# Fitting a nanobody to the helices of a YdeI/OmpD-associated protein

How does a binder grip a surface rich in methionines, other hydrophobic side chains and exposed backbone? It must cover the greasy patches without leaving polar groups buried and unpaired. That is the problem posed by a mostly helical site on the YdeI/OmpD-associated family protein of Thermocaproicibacter melissae. Every structure and binding effect described here is computed rather than measured.

Target: MMDDKKKSGAELPIGLMMSLAMNPDAMKNFSQLDDEKQSSVIRYIESANTGDEARTRIGDAVDELSKGNIQFFG

Starting nanobody: QVQLVESGGRLVQTGGSLRLSCAASGDTRYIDHVGWFRQAPGKEREFVAAIKLSDGSTYYADSVAGRFTISRDNAKNTVALQMNSLKPEDTAIYYCAADSFDPDSPERDYWGQGTQVTVSS

Folding the sequences together gives this model.
Amino acid sequence: MMDDKKKSGAELPIGLMMSLAMNPDAMKNFSQLDDEKQSSVIRYIESANTGDEARTRIGDAVDELSKGNIQFFG
Amino acid sequence: QVQLVESGGRLVQTGGSLRLSCAASGDTRYIDHVGWFRQAPGKEREFVAAIKLSDGSTYYADSVAGRFTISRDNAKNTVALQMNSLKPEDTAIYYCAADSFDPDSPERDYWGQGTQVTVSS
């Protein structure tokens, strides 16, 4: 599978986009995910019920991506 | 709710400098980041720079690193983008954006209306 599909920053939740921008390893690993895995990360964050939960989920996702962990429950 | 209003966009010559401002109003207590994005005609909106309000850390797209500086004006709930050594490829509409995690609001993503920057050769 060619890995040439990428989501632009304008399509991501702003909190995710800016947190990835501030973590280059996480950004690199996120950009290498296929569309379905990128969507799973976004859905994980967007399904949060409160602002505090959303912030925590963004942090967790970026931390796991920075470690190279691509398995992500959601 | 948060409102973001950009200002400062105008026509400048290559090599020139320009300072954009983003004023935030409304309930700004829960904003985590403020950033700048830009969109050139026919292109997708791209990230330019961001600042995390809690600790002041900043990050820049490679295309602007060393030329642009994002900063926070503590007195006025404003964030600025100082743009130096401008090039024609910096021509775009510049948008301020913020993420807010207000527990009482479902809206998290806020965008300004944009300010036009045009860099002539």
């Amino acid at each position: 599978m060619m890995d040439d599909k990428k989501k632009s920053g304008a399509e991501l939740p702003i909190g995710l986009m800016m947190s990835l921008a501030m973590n280059p390893d996480a950004m690199k690993n996120f950009s290498q995910l296929d569309d379905e895995k990128q969507s799973s990360v976004i859905r994980y964050i967007e399904s949060a019920n409160t602002g505090d939960e959303a912030r925590t989920r963004i942090g967790d996702a970026v931390d796991e991506l920075s470690k190279g962990n691509i398995q992500f429950f959601g | 709710q948060v409102q973001l209003v950009e200002s400062g966009g105008r026509l400048v010559q290559t090599g020139g400098s320009l300072r954009l401002s983003c004023a935030a109003s409304g309930d700004t207590r829960y904003i985590d980041h403020v950033g700048w994005f830009r969109q050139a005609p026919g292109k997708e909106r791209e990230f330019v720079a961001a600042i995390k309000l809690s600790d002041g850390s900043t990050y820049y797209a490679d295309s602007v690193a060393g030329r642009f500086t994002i900063s926070r004006d503590n007195a006025k709930n404003t964030v600025a983008l100082q743009m130096n050594s401008l090039k024609p490829e910096d021509t775009a509409i510049y948008y301020c954006a913020a993420d807010s995690f207000d527990p009482d609001s479902p809206e998290r993503d806020y965008w300004g209306q944009g300010t036009q920057v045009t860099v002539s050769s």

Residues are numbered sequentially along each chain, not by an antibody scheme. The nanobody's framework and first two binding loops, CDR1 and CDR2, cover target Met17, Met18, Ala21 and Met22. Its third loop, CDR3, reaches the regions around target Ile14 and Ala54. Each design is made from, and compared with, the baseline: the best sequence so far.

## His33→Phe

This CDR1 mutation lowers predicted affinity. Histidine rests against target Met18 and Met22, and phenylalanine keeps both while reaching Gly15. CDR3 gains hydrogen bonds to the backbone of target Gly15 and Gly51, but binder Arg108 loses its hold on target Ala48 and Ala54. The trade may be unfavorable, and His33 stays.

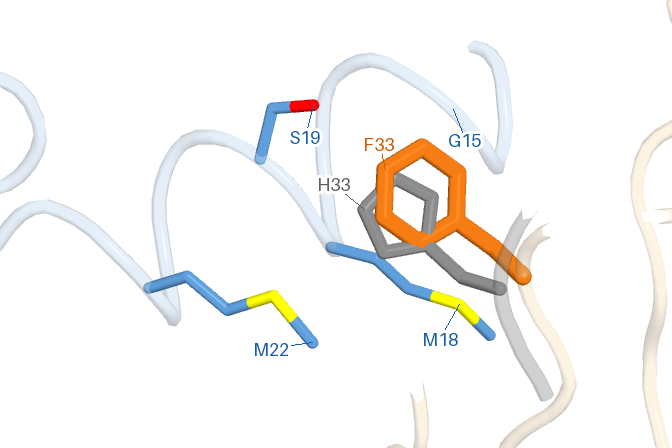
His33→Phe, with the old side chain in gray, the new in orange, and target Gly15, Met18, Ser19 and Met22 in blue. These views use one predicted model apiece and draw its polar contacts as dashes; the text counts only contacts that most of the models share.

## Lys52→Ser

With serine at this CDR2 position, the design ranks about the same. Lysine's contact with target Met22 disappears, as does that of binder Tyr59 with target Ala21, while binder Ala97 gains target Ile14 and Trp111 gains target Met17. These changes may be minor or may cancel. The baseline keeps lysine.

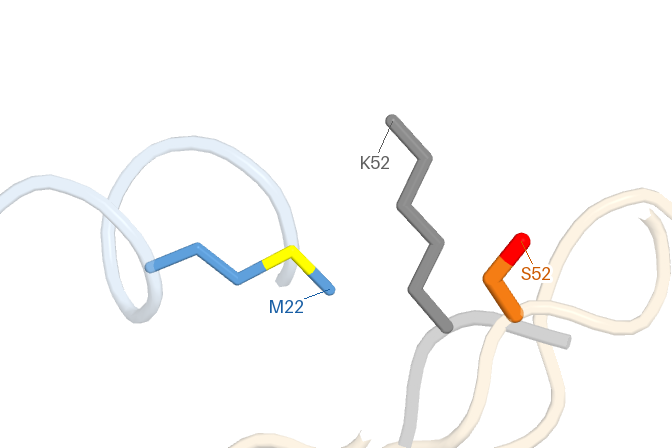
Lys52→Ser beside target Met22.

## Arg108→Tyr

Predicted affinity hardly moves with this CDR3 mutation. Tyrosine lies against target Ala54, as arginine does, but gives up the hydrogen bond to the Ala48 backbone. That bond appears dispensable, and the starting sequence remains the baseline.

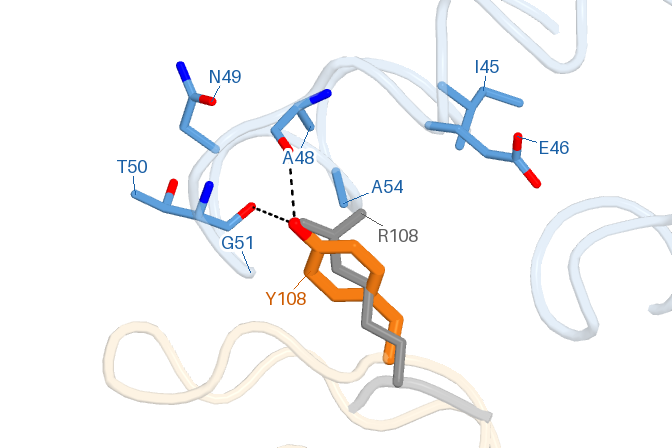
Arg108→Tyr near target Ala48 and Ala54.

## Asp102→Pro

Proline in CDR3 ranks better and enters the baseline. Aspartate has no lasting target contact, whereas Pro102 and nearby binder Ser105 both form backbone hydrogen bonds with target Gly51. Binder Trp111 also gains target Met17, while Tyr59 leaves target Ala21. Proline restricts backbone rotation, so it may hold the loop in a shape suited to pairing with the target's main chain.

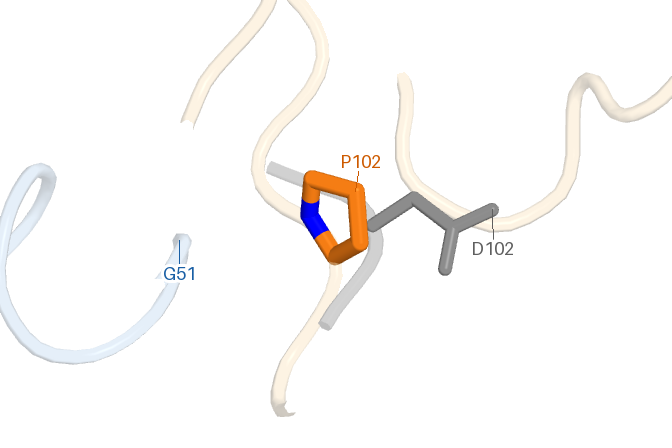
Asp102→Pro beside target Gly51.

## Asp99→Tyr

By the model, this design is far less likely to bind, and it is set aside. The CDR3 aspartate sits against target Ile14 and Gly15; tyrosine retains both and adds Ile58. The contacts alone do not explain the drop, though the ring may be too bulky so close to the helix.

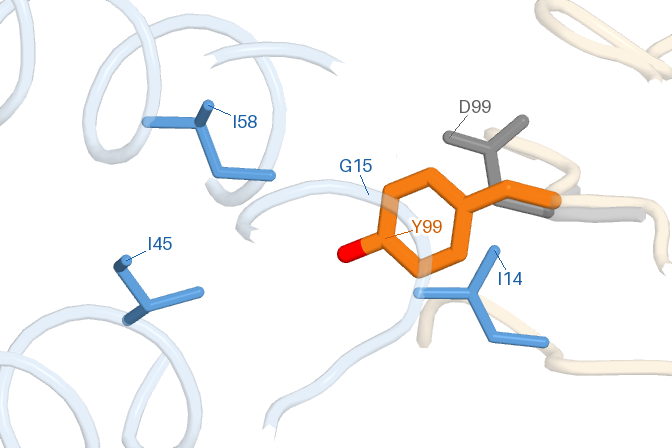
Asp99→Tyr with target Ile14, Gly15, Ile45 and Ile58.

## Tyr30→Lys/Asp109→Asn

Predicted affinity is much lower for this pair. In the baseline, Tyr30 of CDR1 only grazes target Arg55, while Asp109 of CDR3 meets target Pro13 and Ile14 and hydrogen-bonds to the Ile14 backbone. The mutant cannot be placed reliably, so its contacts are unknown. Losing a charged hydrogen-bond acceptor is a plausible cause, but the new lysine could also matter. Neither mutation is kept.

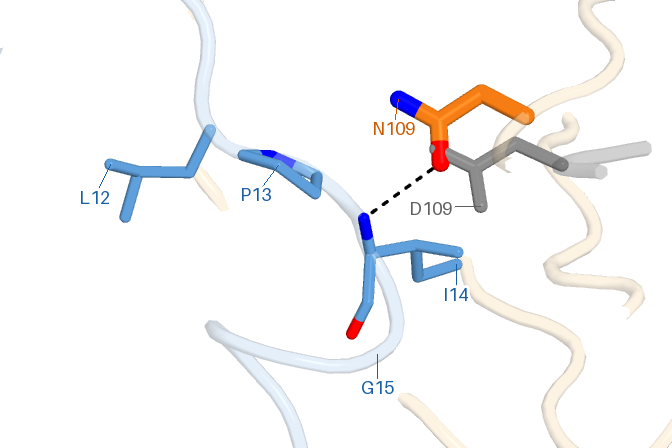
Asp109→Asn near target Leu12, Pro13, Ile14 and Gly15.

## Glu107→Arg

Reversing this CDR3 charge raises predicted affinity and sets a new baseline. Glutamate has no steady partner, but arginine lies against target Pro13 and Ala54, perhaps because its longer side chain can span the two parts of the site. Binder Asp99 gains a hydrogen bond to the target's Gly15 backbone. Meanwhile, binder Tyr59 replaces Phe47 on target Ala21, and Trp111 leaves target Met17.

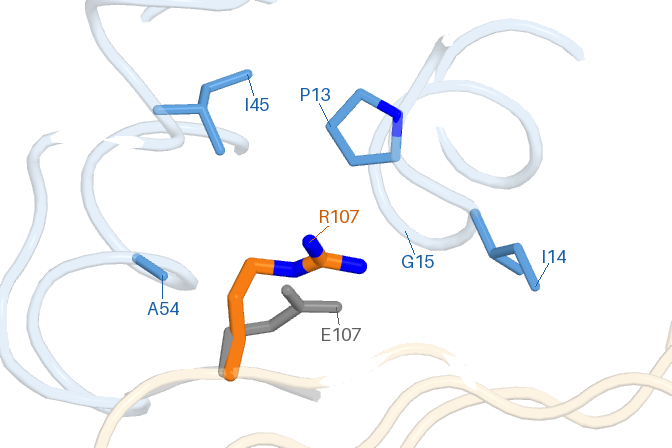
Glu107→Arg with target Pro13, Ile14 and Ala54.

## Pro102→Ser/Arg107→Tyr

This design ranks worse, so the baseline stands. Serine preserves the backbone bond to target Gly51. Tyrosine still touches target Pro13 and Ala54, and even adds hydrogen bonds to the backbone of Ile14 and Gly15. The contacts offer no explanation; a looser loop or the lost positive charge might outweigh the new bonds.

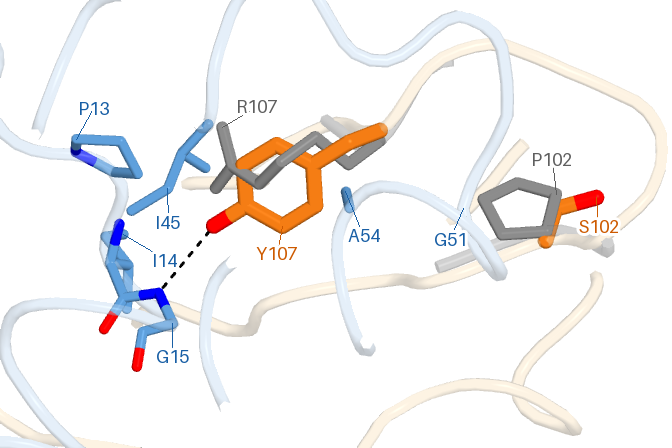
Pro102→Ser/Arg107→Tyr with target Pro13, Ile14, Gly15, Gly51 and Ala54.

## Pro102→Ala/Arg107→Pro

The model finds this pair less likely to bind, and it is dropped. Alanine maintains the bond to target Gly51, but proline at 107 touches only target Ala54, losing Pro13. Shorter reach at 107 or greater flexibility at 102 could be responsible.

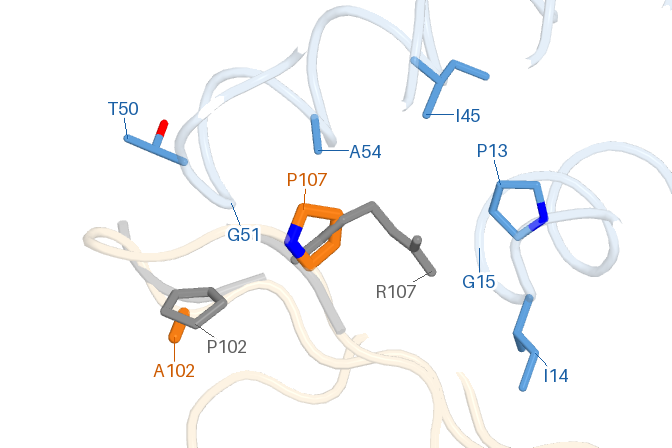
Pro102→Ala/Arg107→Pro near target Pro13, Gly51 and Ala54.

## Asp99→Tyr/Phe101→Arg

These CDR3 mutations rank far worse and are discarded. In the baseline, Asp99 hydrogen-bonds to target Gly15, and Phe101 nestles among target Gly51, Ala54, Arg55 and Ile58. No dependable binding geometry emerges for the mutant. Arginine might be repelled by target Arg55, but tyrosine at 99 is already very costly alone, so the share due to position 101 is unclear.

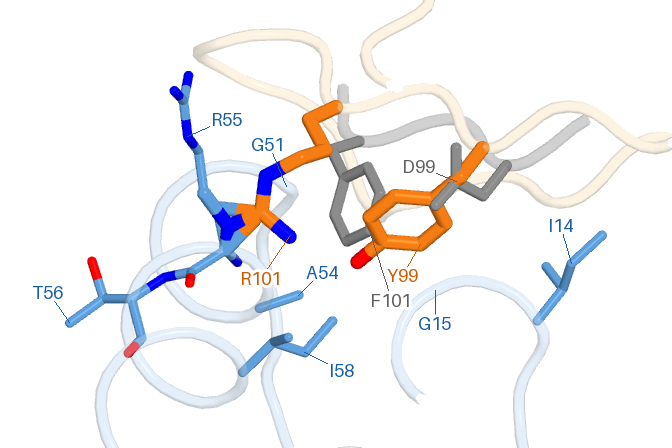
Asp99→Tyr/Phe101→Arg with target Ile14, Gly15, Ala54, Arg55 and Ile58.

## Ile31→Thr/Ala98→Ser

Predicted affinity is higher, and both mutations join the baseline. Position 31 in CDR1 has no stable target contact before or after, and position 98 in CDR3 merely brushes target Ile14 in either form. Direct contacts therefore do not account for the gain. The new hydroxyl groups might affect loop shape or solvation, but neither mutation can be credited alone.

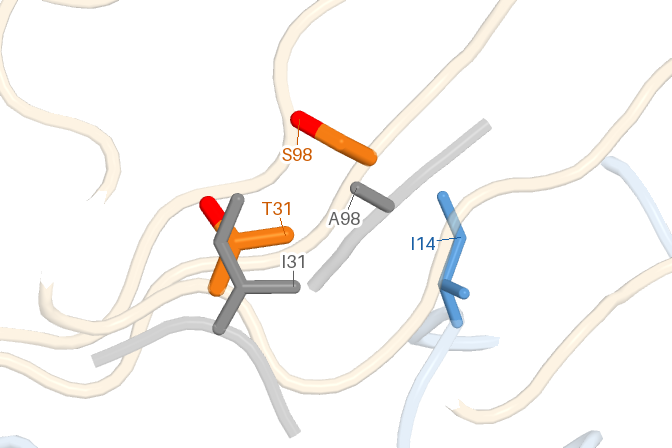
Ile31→Thr/Ala98→Ser with target Ile14.

## Phe101→Asn/Pro102→Asp

Here predicted affinity falls, and the baseline is retained. Aspartate keeps the backbone bond to target Gly51, but asparagine touches only Gly51, giving up the ring's contacts with target Ala54, Arg55 and Ile58. Lost hydrophobic packing is a likely cause, although removing the proline may contribute.

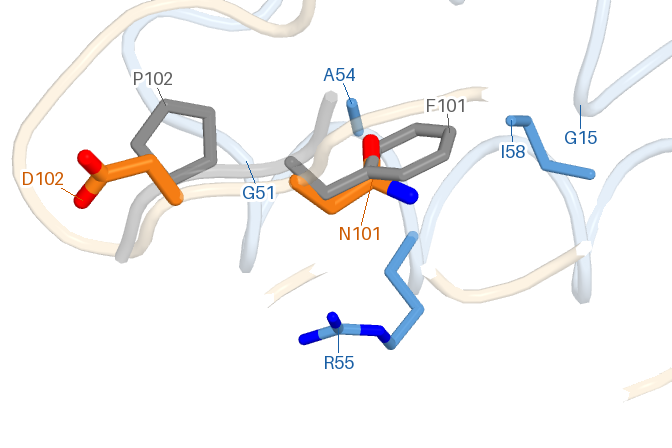
Phe101→Asn/Pro102→Asp near target Gly51, Ala54, Arg55 and Ile58.

## Asp32→Ile/Pro103→Ser

The pair ranks about level with the baseline and is not adopted. In CDR1, isoleucine replaces a salt bridge to target Arg55 with simple packing, while either residue at 103 just skims target Thr50 and Asp52. New contacts elsewhere, including a backbone bond between binder Pro102 and target Asp52, may compensate, or the salt bridge may be worth little.

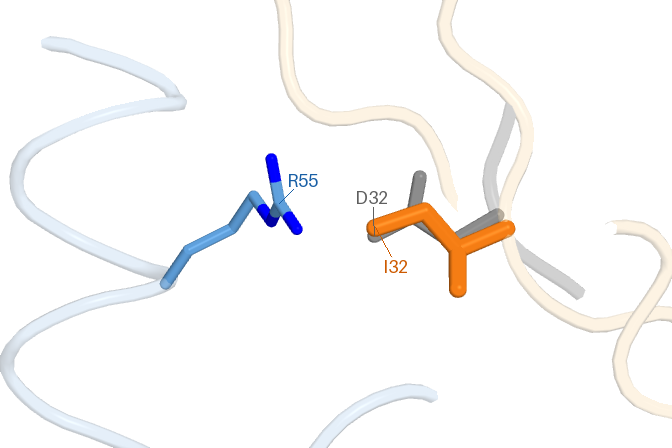
Asp32→Ile beside target Arg55.

## Phe101→Gln

Glutamine makes binding less likely, by the model, so phenylalanine stays. The new residue still meets target Gly51 and Arg55 and adds a hydrogen bond to the latter, but it loses Ala54 and Ile58. This single mutation suggests that covering those nonpolar side chains matters more than gaining a polar contact.

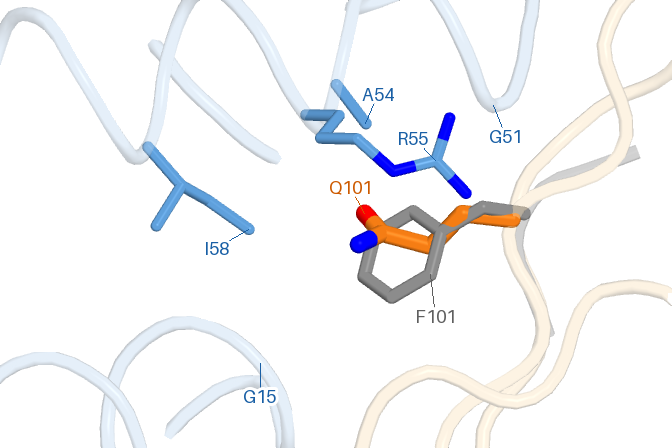
Phe101→Gln with target Gly51, Ala54, Arg55 and Ile58.

## Ala97→Val/Asp109→Leu

Predicted affinity drops sharply, and neither mutation is carried forward. Position 97 in CDR3 remains at the fringe of target Ile14. Leucine touches target Ile14 and Gly15, but its side chain cannot make aspartate's hydrogen bond to the backbone. Binder Arg45 also loses target Ala10, and Asp99 loses target Ile14. Both designs lacking Asp109 fare very poorly, which points to its carboxylate, though neither isolates it.

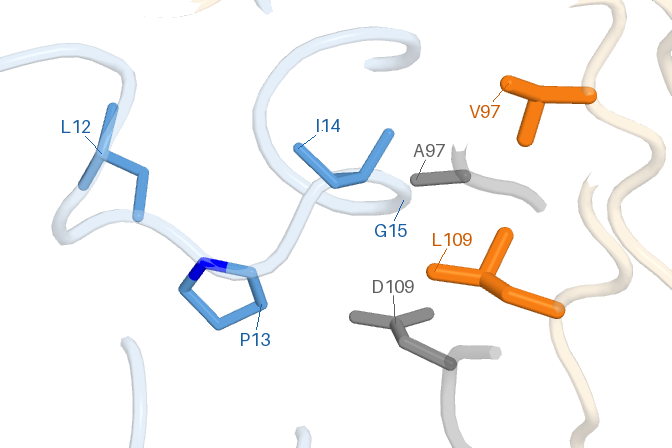
Ala97→Val/Asp109→Leu near target Leu12, Pro13, Ile14 and Gly15.

## Pro106→Ile

The ranking is essentially unchanged. This CDR3 proline lies lightly along the target loop from Ala48 to Gly51, and isoleucine settles against Asn49. The closer contact brings no evident benefit, so proline remains.

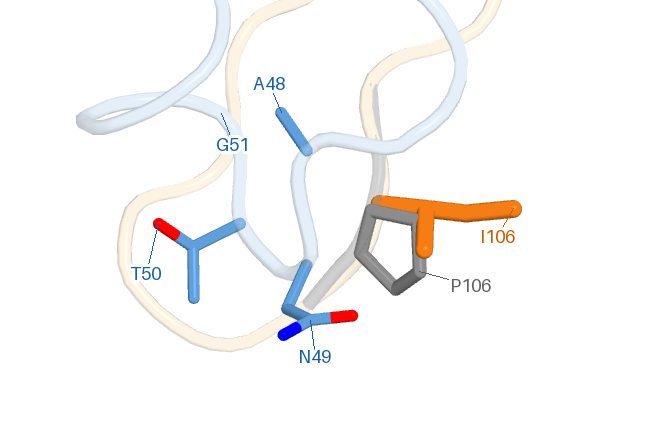
Pro106→Ile beside target Ala48, Asn49, Thr50 and Gly51.

## Lys52→Tyr

By the model, this design is about as likely to bind as the baseline, which stands. Lysine now only grazes target Met22, and tyrosine makes fuller contact. With serine also neutral, this position seems to contribute little.

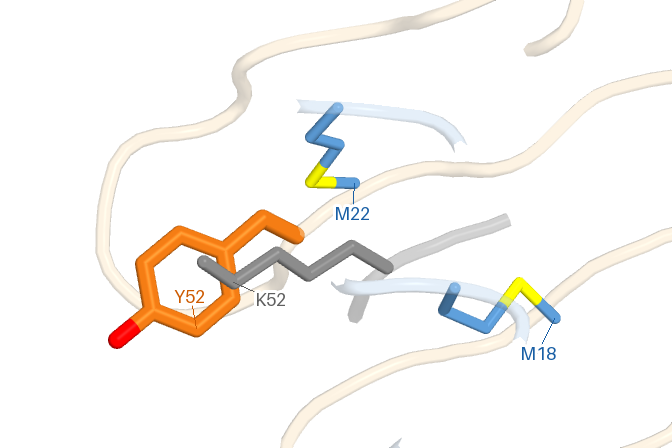
Lys52→Tyr near target Met18 and Met22.

## What this target wants from a binder

The best design carries Ile31→Thr/Ala98→Ser/Asp102→Pro/Glu107→Arg. It ranks far better than the start, and its interface is predicted with moderate confidence.

Final nanobody: QVQLVESGGRLVQTGGSLRLSCAASGDTRYTDHVGWFRQAPGKEREFVAAIKLSDGSTYYADSVAGRFTISRDNAKNTVALQMNSLKPEDTAIYYCASDSFPPDSPRRDYWGQGTQVTVSS

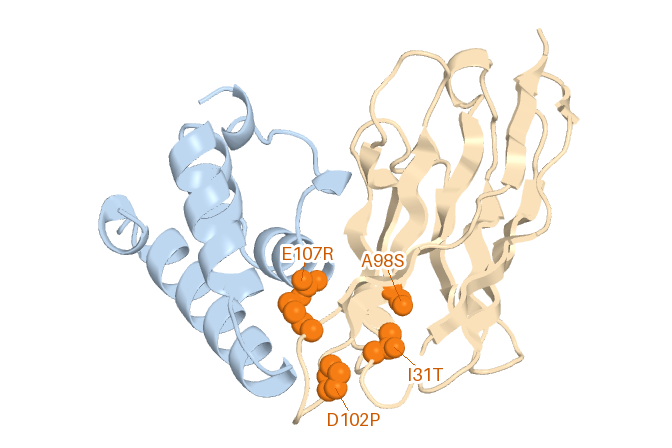
The final complex, with the target in pale blue, the binder in pale orange and the mutated side chains as orange spheres.

The predictions favor a binder anchored through CDR3. They prefer a hydrophobic ring at 101 over target Ala54 and Ile58, a proline at 102 with its backbone paired to target Gly51, and a long arginine at 107 bridging target Pro13 and Ala54. Aspartates at 99 and 109 appear to suit the exposed backbone at target Ile14 and Gly15, where a helix begins. His33 is preferred to phenylalanine beside target Met18, and Thr31 with Ser98 helps for reasons the contacts do not reveal.

Binder positions 32, 52, 103, 106 and 108 tolerate the substitutions tried. The predictions argue against a bulky ring at 99, a polar side chain at 101 and, probably, losing the carboxylate at 109.